# Design review of a minibinder against YahA

The target is the protein YahA, represented by a sequence that may cover only one domain. The binding site is a patch of strands with adjoining loops and helices.

Target sequence: MSKEIAVEILNQLGGNKFITMTGAKNFVWLENGGLIFKLPSNFACNGINLVKIELDPSDTYNVEFFKSRGTSLKSIASYTMIYCDQLQDIFTETTGLYTYL

Starting minibinder, 65 residues: QLRRVPLKNANIPGLSGREARRYVALLARIVSGADVNPDELEVAETEDGDLLFESEDFRVYFFPQ

In silico complex, binder last:
Amino acid sequence: MSKEIAVEILNQLGGNKFITMTGAKNFVWLENGGLIFKLPSNFACNGINLVKIELDPSDTYNVEFFKSRGTSLKSIASYTMIYCDQLQDIFTETTGLYTYL
Amino acid sequence: QLRRVPLKNANIPGLSGREARRYVALLARIVSGADVNPDELEVAETEDGDLLFESEDFRVYFFPQ
């Protein structure tokens, strides 16, 4: 089910530890299988404060990082063909935020 | 039986009304590539307690805190 895909993405990012380490909040799940969430202002590099992770039909993830200000939105980085065991590394490399101690 | 209310009348845990309208506008652009008039958005609670945000062309689900 689509909600279960979003829950699995969060677990692959580290679950509650991910939330504690990054301050991720305001989680949204998508019917086509994806997770969107916000990061606190000024936590991540390059002003990144919004993340989208979607499961592609190829069983890989598409990961996109955004900077939002008000209703303004700018795509900062985008990745395709990401496997589940790469999610934490891609997140940390792009945001500068660690997902575990 | 889902009861829909306009977004402006909805209580969204963890977000003020202004924050909720702003976030839904961003989500619509990310998900559908289009601007959404917040006055056209409705909120309903699912059986599992999630919040469904929808209009004619746009649907996303908010996890409760």
């Amino acid at each position: 089910m689509s909600k279960e895909i979003a829950v699995e993405i969060l677990n692959q990012l580290g679950g509650n530890k991910f939330i504690t380490m990054t301050g991720a909040k305001n989680f949204v799940w998508l019917e086509n299988g994806g997770l969107i969430f916000k990061l606190p202002s000024n936590f991540a590099c390059n002003g990144i404060n919004l993340v989208k992770i979607e499961l592609d039909p190829s069983d890989t993830y598409n990961v996109e990082f955004f900077k939002s200000r008000g209703t303004s939105l700018k795509s900062i980085a985008s990745y395709t063909m990401i496997y589940c065991d790469q999610l934490q590394d891609i997140f940390t490399e792009t945001t500068g935020l660690y997902t575990y101690l | 039986q889902l009861r829909r209310v306009p977004l402006k009348n909805a209580n969204i845990p963890g977000l003020s009304g202004r924050e909720a309208r702003r976030y839904v506008a961003l989500l619509a652009r990310i998900v559908s590539g289009a601007d959404v008039n917040p006055d056209e958005l409705e909120v309903a609670e699912t059986e599992d307690g999630d919040l469904l945000f929808e209009s004619e062309d746009f649907r996303v689900y908010f996890f409760p805190q």

The target's strands present nonpolar V28, W29, L30, I36, L50, F66 and L73 among polar and charged residues such as K3, N26, E31 and K38. The binder lays its first helix across this surface and pairs its fourth strand with the target backbone at W29.

All structures and effects on binding are computed estimates, untested by experiment. Each trial modifies the working design, the best so far, and is compared with it. Target residues are labeled as such; all others are the binder's.

## Trial 1: Q1->H + Y23->F

On this prediction, Q1->H + Y23->F would make binding stronger. In the first helix, phenylalanine gives up tyrosine's hydrogen bond to the target N26 backbone but still rests against target N26, V28 and K38, suggesting that the hydroxyl is dispensable. Position 1 has no lasting contact in either form, though its contribution cannot be excluded. Both substitutions enter the working design.

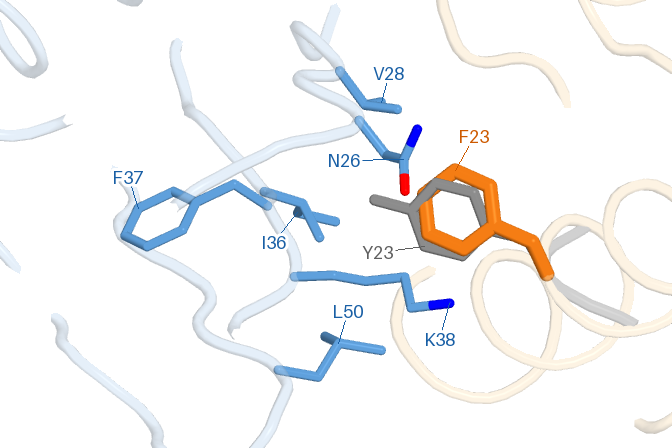
Y23->F beside target N26, V28 and K38, with the old side chain gray, the new one orange and target residues blue. Dashes in these pictures mark polar contacts in a single prediction; the description keeps to bonds found in a majority of the models.

## Trial 2: Y61->L + Q65->Y

The predicted effect of this pair on binding is strongly negative. Leucine preserves the strand pairing with target W29 but loses tyrosine's packing and hydrogen bond with target E31. The previously free terminal residue now reaches target L10, N16, I19 and F27, yet these additions do not rescue the variant.

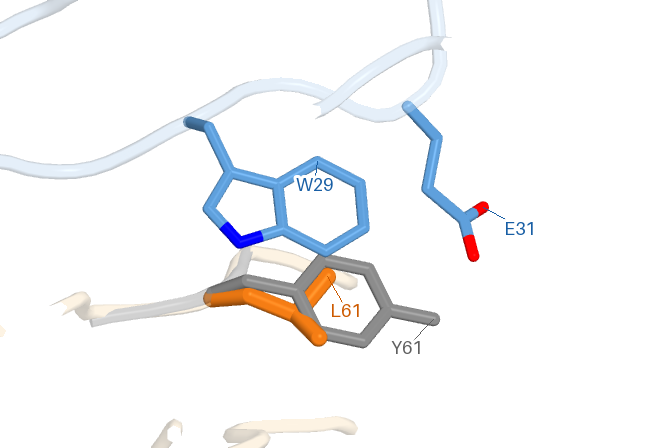
Y61->L beside target W29 and E31.

## Trial 3: L27->M + F62->H

The modeled complex with this variant binds much less tightly than with the working design. Methionine keeps the helix's contacts with target V28 and I36, and histidine keeps the strand's contact with target N26. The contacts do not explain the loss.

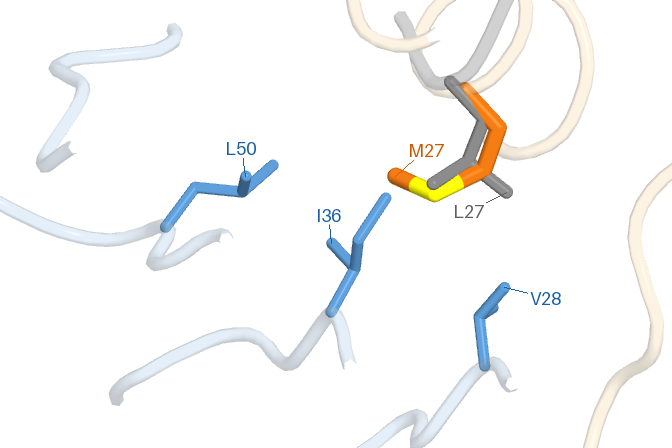
L27->M among target V28, I36 and L50.

## Trial 4: F23->H + R29->A

On this prediction, these helix substitutions would weaken binding. The more polar histidine retains target K38 but leaves target N26 and V28. Alanine cannot reproduce arginine's hydrogen bond to the target T71 backbone or its packing against target L73. Either loss could be responsible.

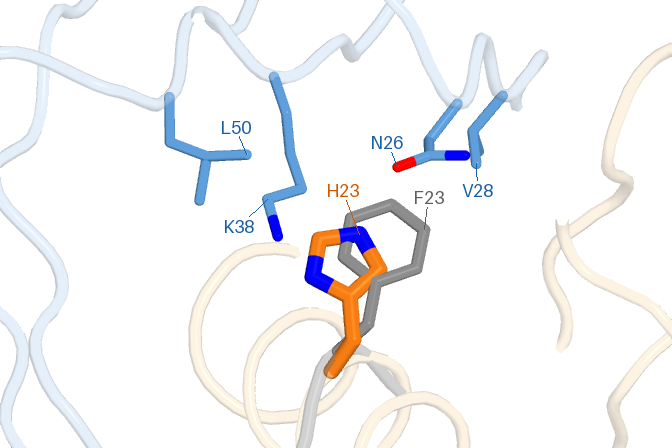
F23->H near target N26, V28 and K38.

## Trial 5: R29->H + R59->N

The computed effect of replacing both arginines is strongly negative. Histidine loses the bond to target T71 and only grazes target L73. On the strand, neutral asparagine trades a salt bridge with target E31 for a hydrogen bond. Arginine's reach and charge may both be useful.

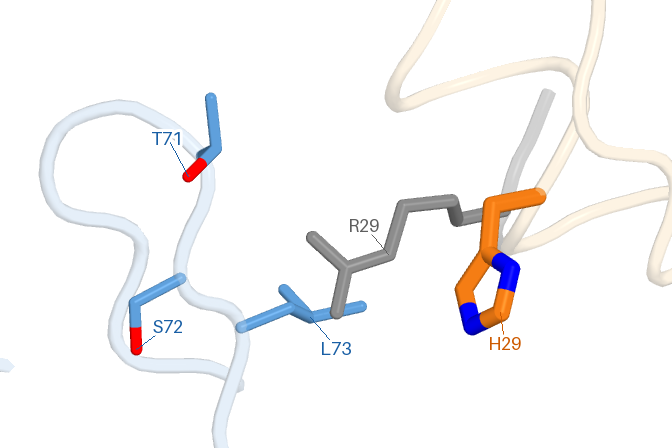
R29->H beside target T71, S72 and L73.

## Trial 6: L27->F + I30->R

This variant is predicted to bind far less tightly than the working design. Phenylalanine, like leucine, meets target V28 and I36. Arginine forms a salt bridge with target E64 and retains target F66, but abandons isoleucine's contacts with target L50, K52 and L73. A charge plausibly suits this largely nonpolar patch poorly.

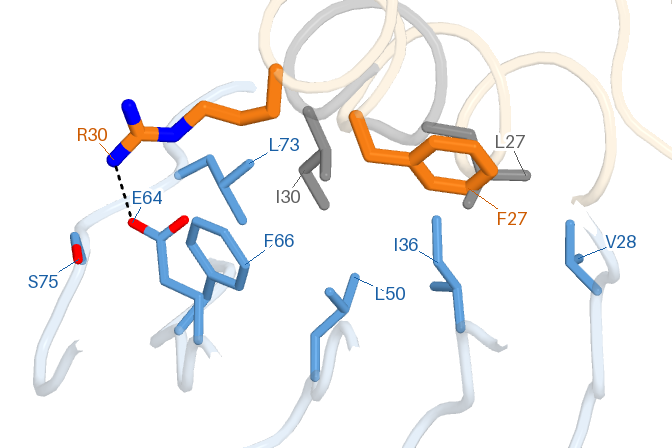
L27->F + I30->R with target V28, I36, E64 and F66.

## Trial 7: I30->F + Y61->F

On this prediction, I30->F + Y61->F would make binding much weaker. Position 30 keeps its partners, although the bulkier ring may shift the helix: L26 loses target S68, and R29 loses target L73. Position 61 still lies against target W29 and E31 but lacks the hydroxyl that bonds to the latter. The two effects cannot be separated.

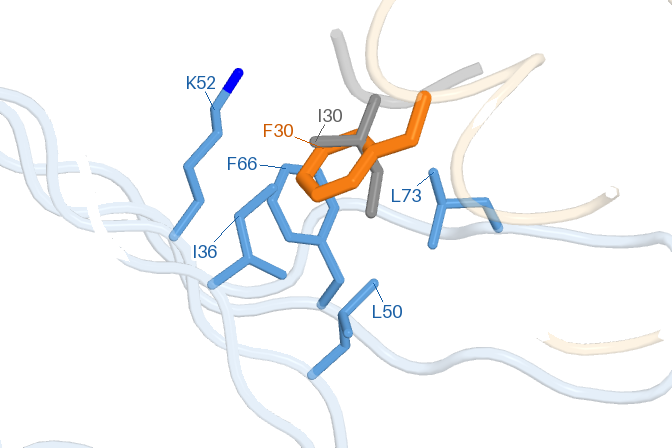
I30->F among target L50, K52, F66 and L73.

## Trial 8: F23->L + D50->Y

The modeled effect of this pair on binding is strongly negative. Leucine retains target N26 and K38 but falls short of target V28. In the binder's loop, tyrosine merely rests against target K3, where aspartate offers a salt bridge to that lysine and a hydrogen bond to target W29. Both nonpolar and polar contacts suffer.

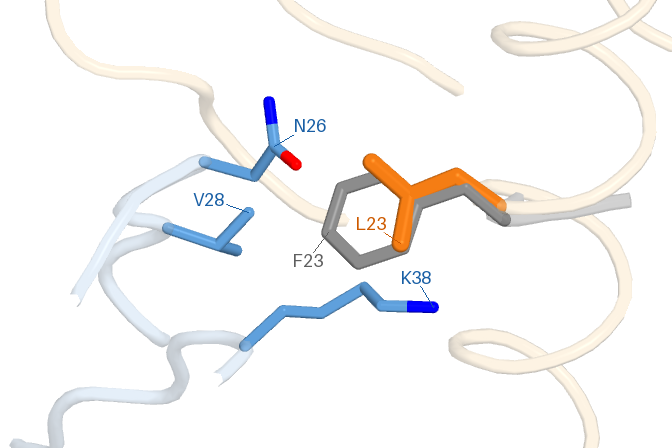
F23->L beside target N26, V28 and K38.

## Trial 9: F23->S + Q65->F

The complex with this variant is expected to hold together much less tightly. Small, polar serine loses the ring's contacts with target N26, V28 and K38, and nearby L27 also leaves target V28. The terminal phenylalanine gains target F27, apparently too little to offset the loosened helix.

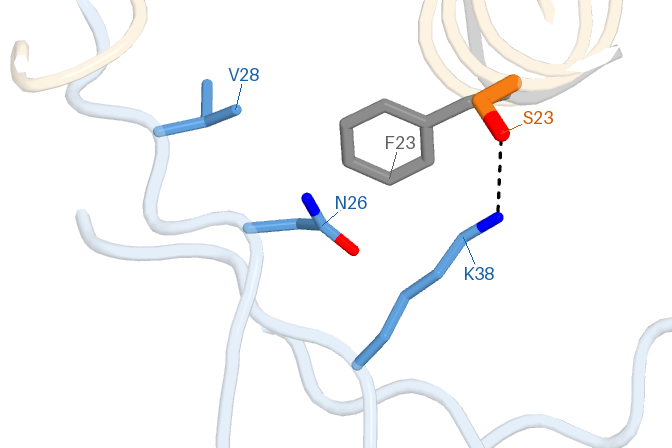
F23->S near target N26, V28 and K38.

## Trial 10: D50->Q + Y61->V

On this prediction, these substitutions would weaken binding greatly. Glutamine touches target K3 without the salt bridge and loses the hydrogen bond to target W29. Valine maintains strand pairing with target W29 but no longer reaches target E31, so backbone pairing alone seems insufficient.

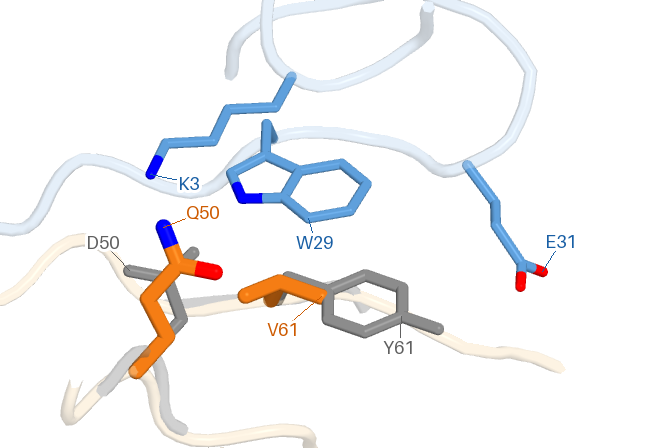
D50->Q + Y61->V with target K3, W29 and E31.

## Trial 11: D48->N + D50->L

The predicted effect of removing both loop charges is strongly negative. Position 48 moves from brushing target K3 to lying against target W29, while leucine at 50 loses aspartate's bonds to both. The binder also sits differently on the target, so the cause may extend beyond these local changes.

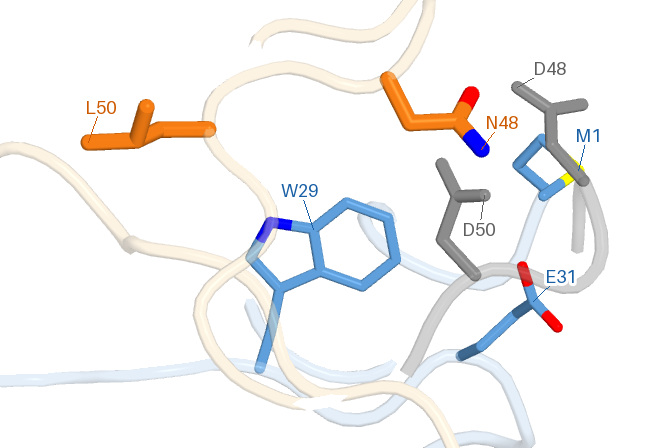
D48->N + D50->L near target M1, W29 and E31, with the old binder laid onto the new pose.

## Trial 12: Y61->R + Q65->I

In the model, this variant binds far less tightly than the working design. Arginine keeps the contacts with target W29 and replaces tyrosine's packing and hydrogen bond at target E31 with a salt bridge. Isoleucine gains target F27. These look favorable, but R29 leaves target L73 and V60 leaves target L30; the contacts give no clear reason for so large a loss.

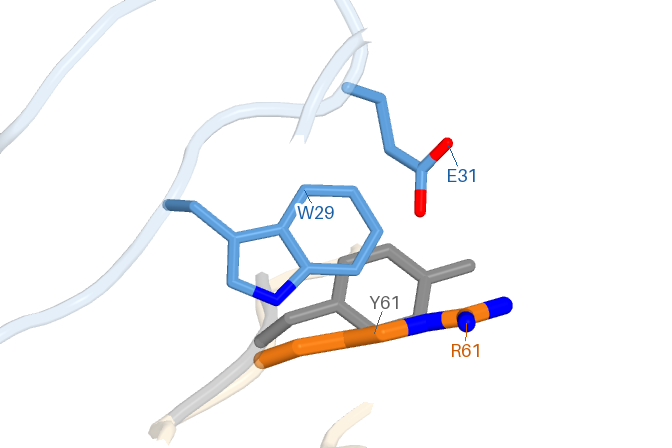
Y61->R beside target W29 and E31.

## Trial 13: R29->W + D50->E

On this prediction, R29->W + D50->E would make binding much weaker. The new tryptophan loses the bond to target T71 and scarcely meets target L73. Glutamate preserves the salt bridge with target K3 but loses the hydrogen bond to target W29. Conserving the loop's charge does not protect this pair.

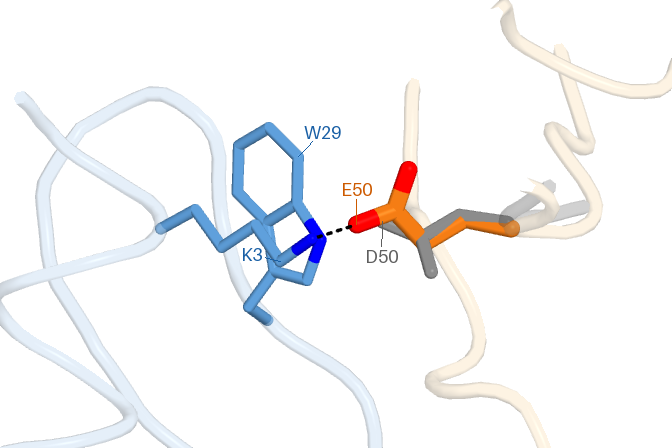
D50->E beside target K3 and W29.

## Trial 14: L15->K + D48->S

The computed effect of these loop substitutions is negative. Leucine's packing against target N26 dwindles to a glancing contact with lysine, while position 48 remains marginal to target K3. Lost packing at 15 is a plausible cause, though it is not isolated.

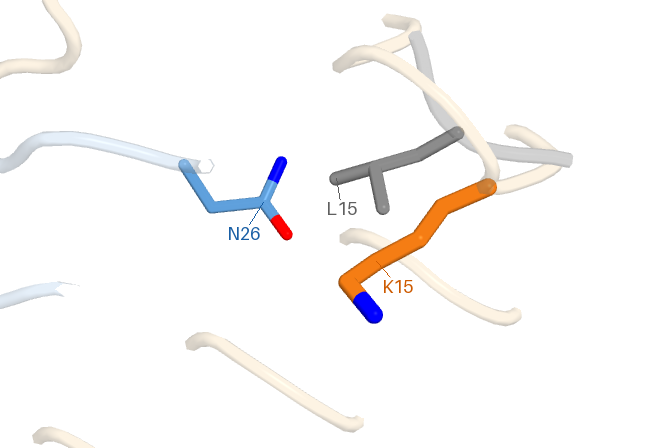
L15->K beside target N26.

## Trial 15: R59->K + Q65->L

The modeled complex with this variant binds less tightly than with the working design. Lysine retains arginine's packing and salt bridge with target E31, and leucine adds a contact with target F27. These contacts leave the decline unexplained.

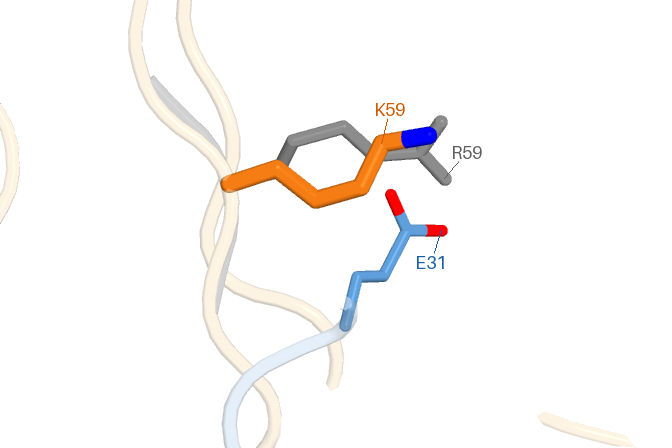
R59->K beside target E31.

## Trial 16: D50->V + V60->K

On this prediction, the pair would make binding far weaker. The variant cannot be placed reliably on the target, so its contacts are unknown. Valine removes the carboxylate that bonds to target K3 and W29, and lysine puts a charge where the strand meets nonpolar target V28 and L30. Either could disrupt the interface.

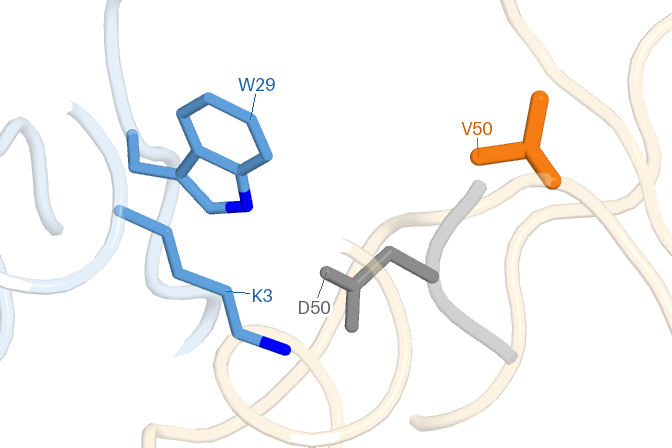
D50->V near target K3 and W29, with the variant laid onto the earlier design's pose.

## Trial 17: L15->Q + F23->Y

The expected effect of this pair on binding is negative. Glutamine only skims target N26 and K38, in place of leucine's packing against the former. The restored tyrosine keeps target K38 but loses target N26 and V28, without recovering its original hydrogen bond. This agrees with a preference for phenylalanine, although position 15 changes too.

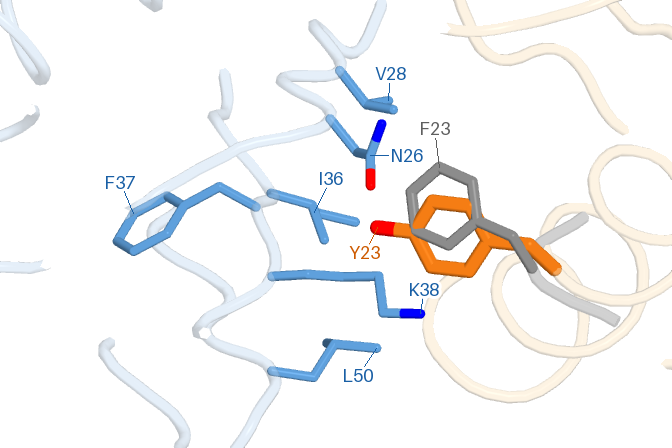
F23->Y near target N26, V28 and K38.

## Trial 18: F63->L + Q65->M

This variant is predicted to bind more tightly than the working design. In the binder's tail, leucine gives up target A6 and V7 but keeps target K3, F27, V28 and W29, including the backbone bond to target F27. Flexible, nonpolar methionine brings the free terminus against target L10 and F27, which may compensate for the smaller residue at 63.

Elsewhere, D48 settles against target K3 and W29, with a backbone hydrogen bond to the latter, while D50 loses its bonds to both. Y61 loses its hydrogen bond to target E31. Neither substitution can take sole credit, and both are carried forward.

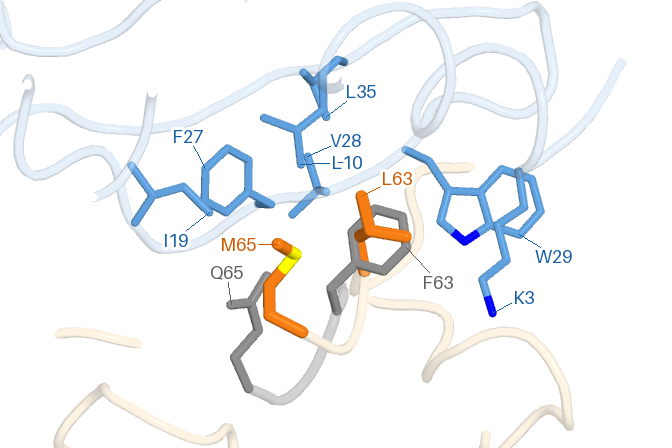
F63->L + Q65->M with target K3, L10, F27, V28 and W29.

## The design with Q1->H + Y23->F + F63->L + Q65->M

The best design combines trials 1 and 18. It has a confidently modeled interface and is predicted to bind much more strongly than the starting minibinder.

Final sequence: HLRRVPLKNANIPGLSGREARRFVALLARIVSGADVNPDELEVAETEDGDLLFESEDFRVYFLPM

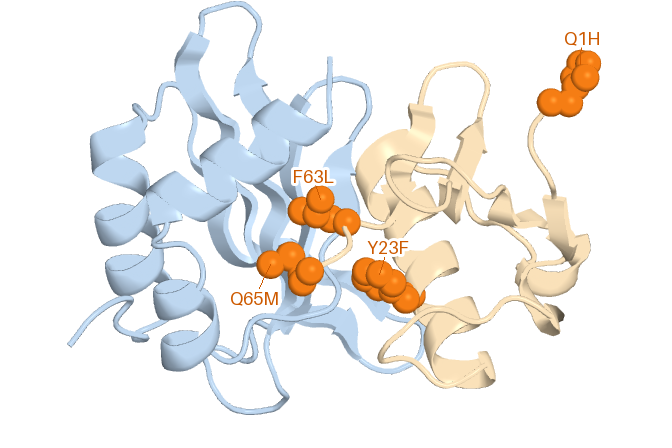
The whole final complex, with the target pale blue, the binder pale orange and side chains that differ from the start as orange spheres.

## What the predictions favor against YahA

Because every trial pairs substitutions, preferences at single positions are inferences. On the helix, the predictions favor a nonpolar face: F23 against target N26, V28 and K38, L27 against target V28 and I36, and I30 in the patch around target L50 and F66. L26 lies against target S68 and L73, and the long R29 reaches the target T71 backbone. In the nearby loop, L15 covers target N26.

Along the strand, they favor backbone pairing supported by R59 at target E31, nonpolar V60 at target V28 and L30, and Y61 at target W29. In the tail, they favor L63 together with M65; other hydrophobic residues at 65 also reach target F27 but appear only in losing pairs.

D50 and Y61 are best retained. Every variant replacing either is predicted to bind far more weakly, although the final model lacks their side-chain hydrogen bonds, so those bonds cannot be the whole explanation. The predictions also discourage smaller or more polar residues at 23, polar residues at 15, positive charge at 30 or 60, and the assumption that a similar side chain or a new salt bridge will preserve binding.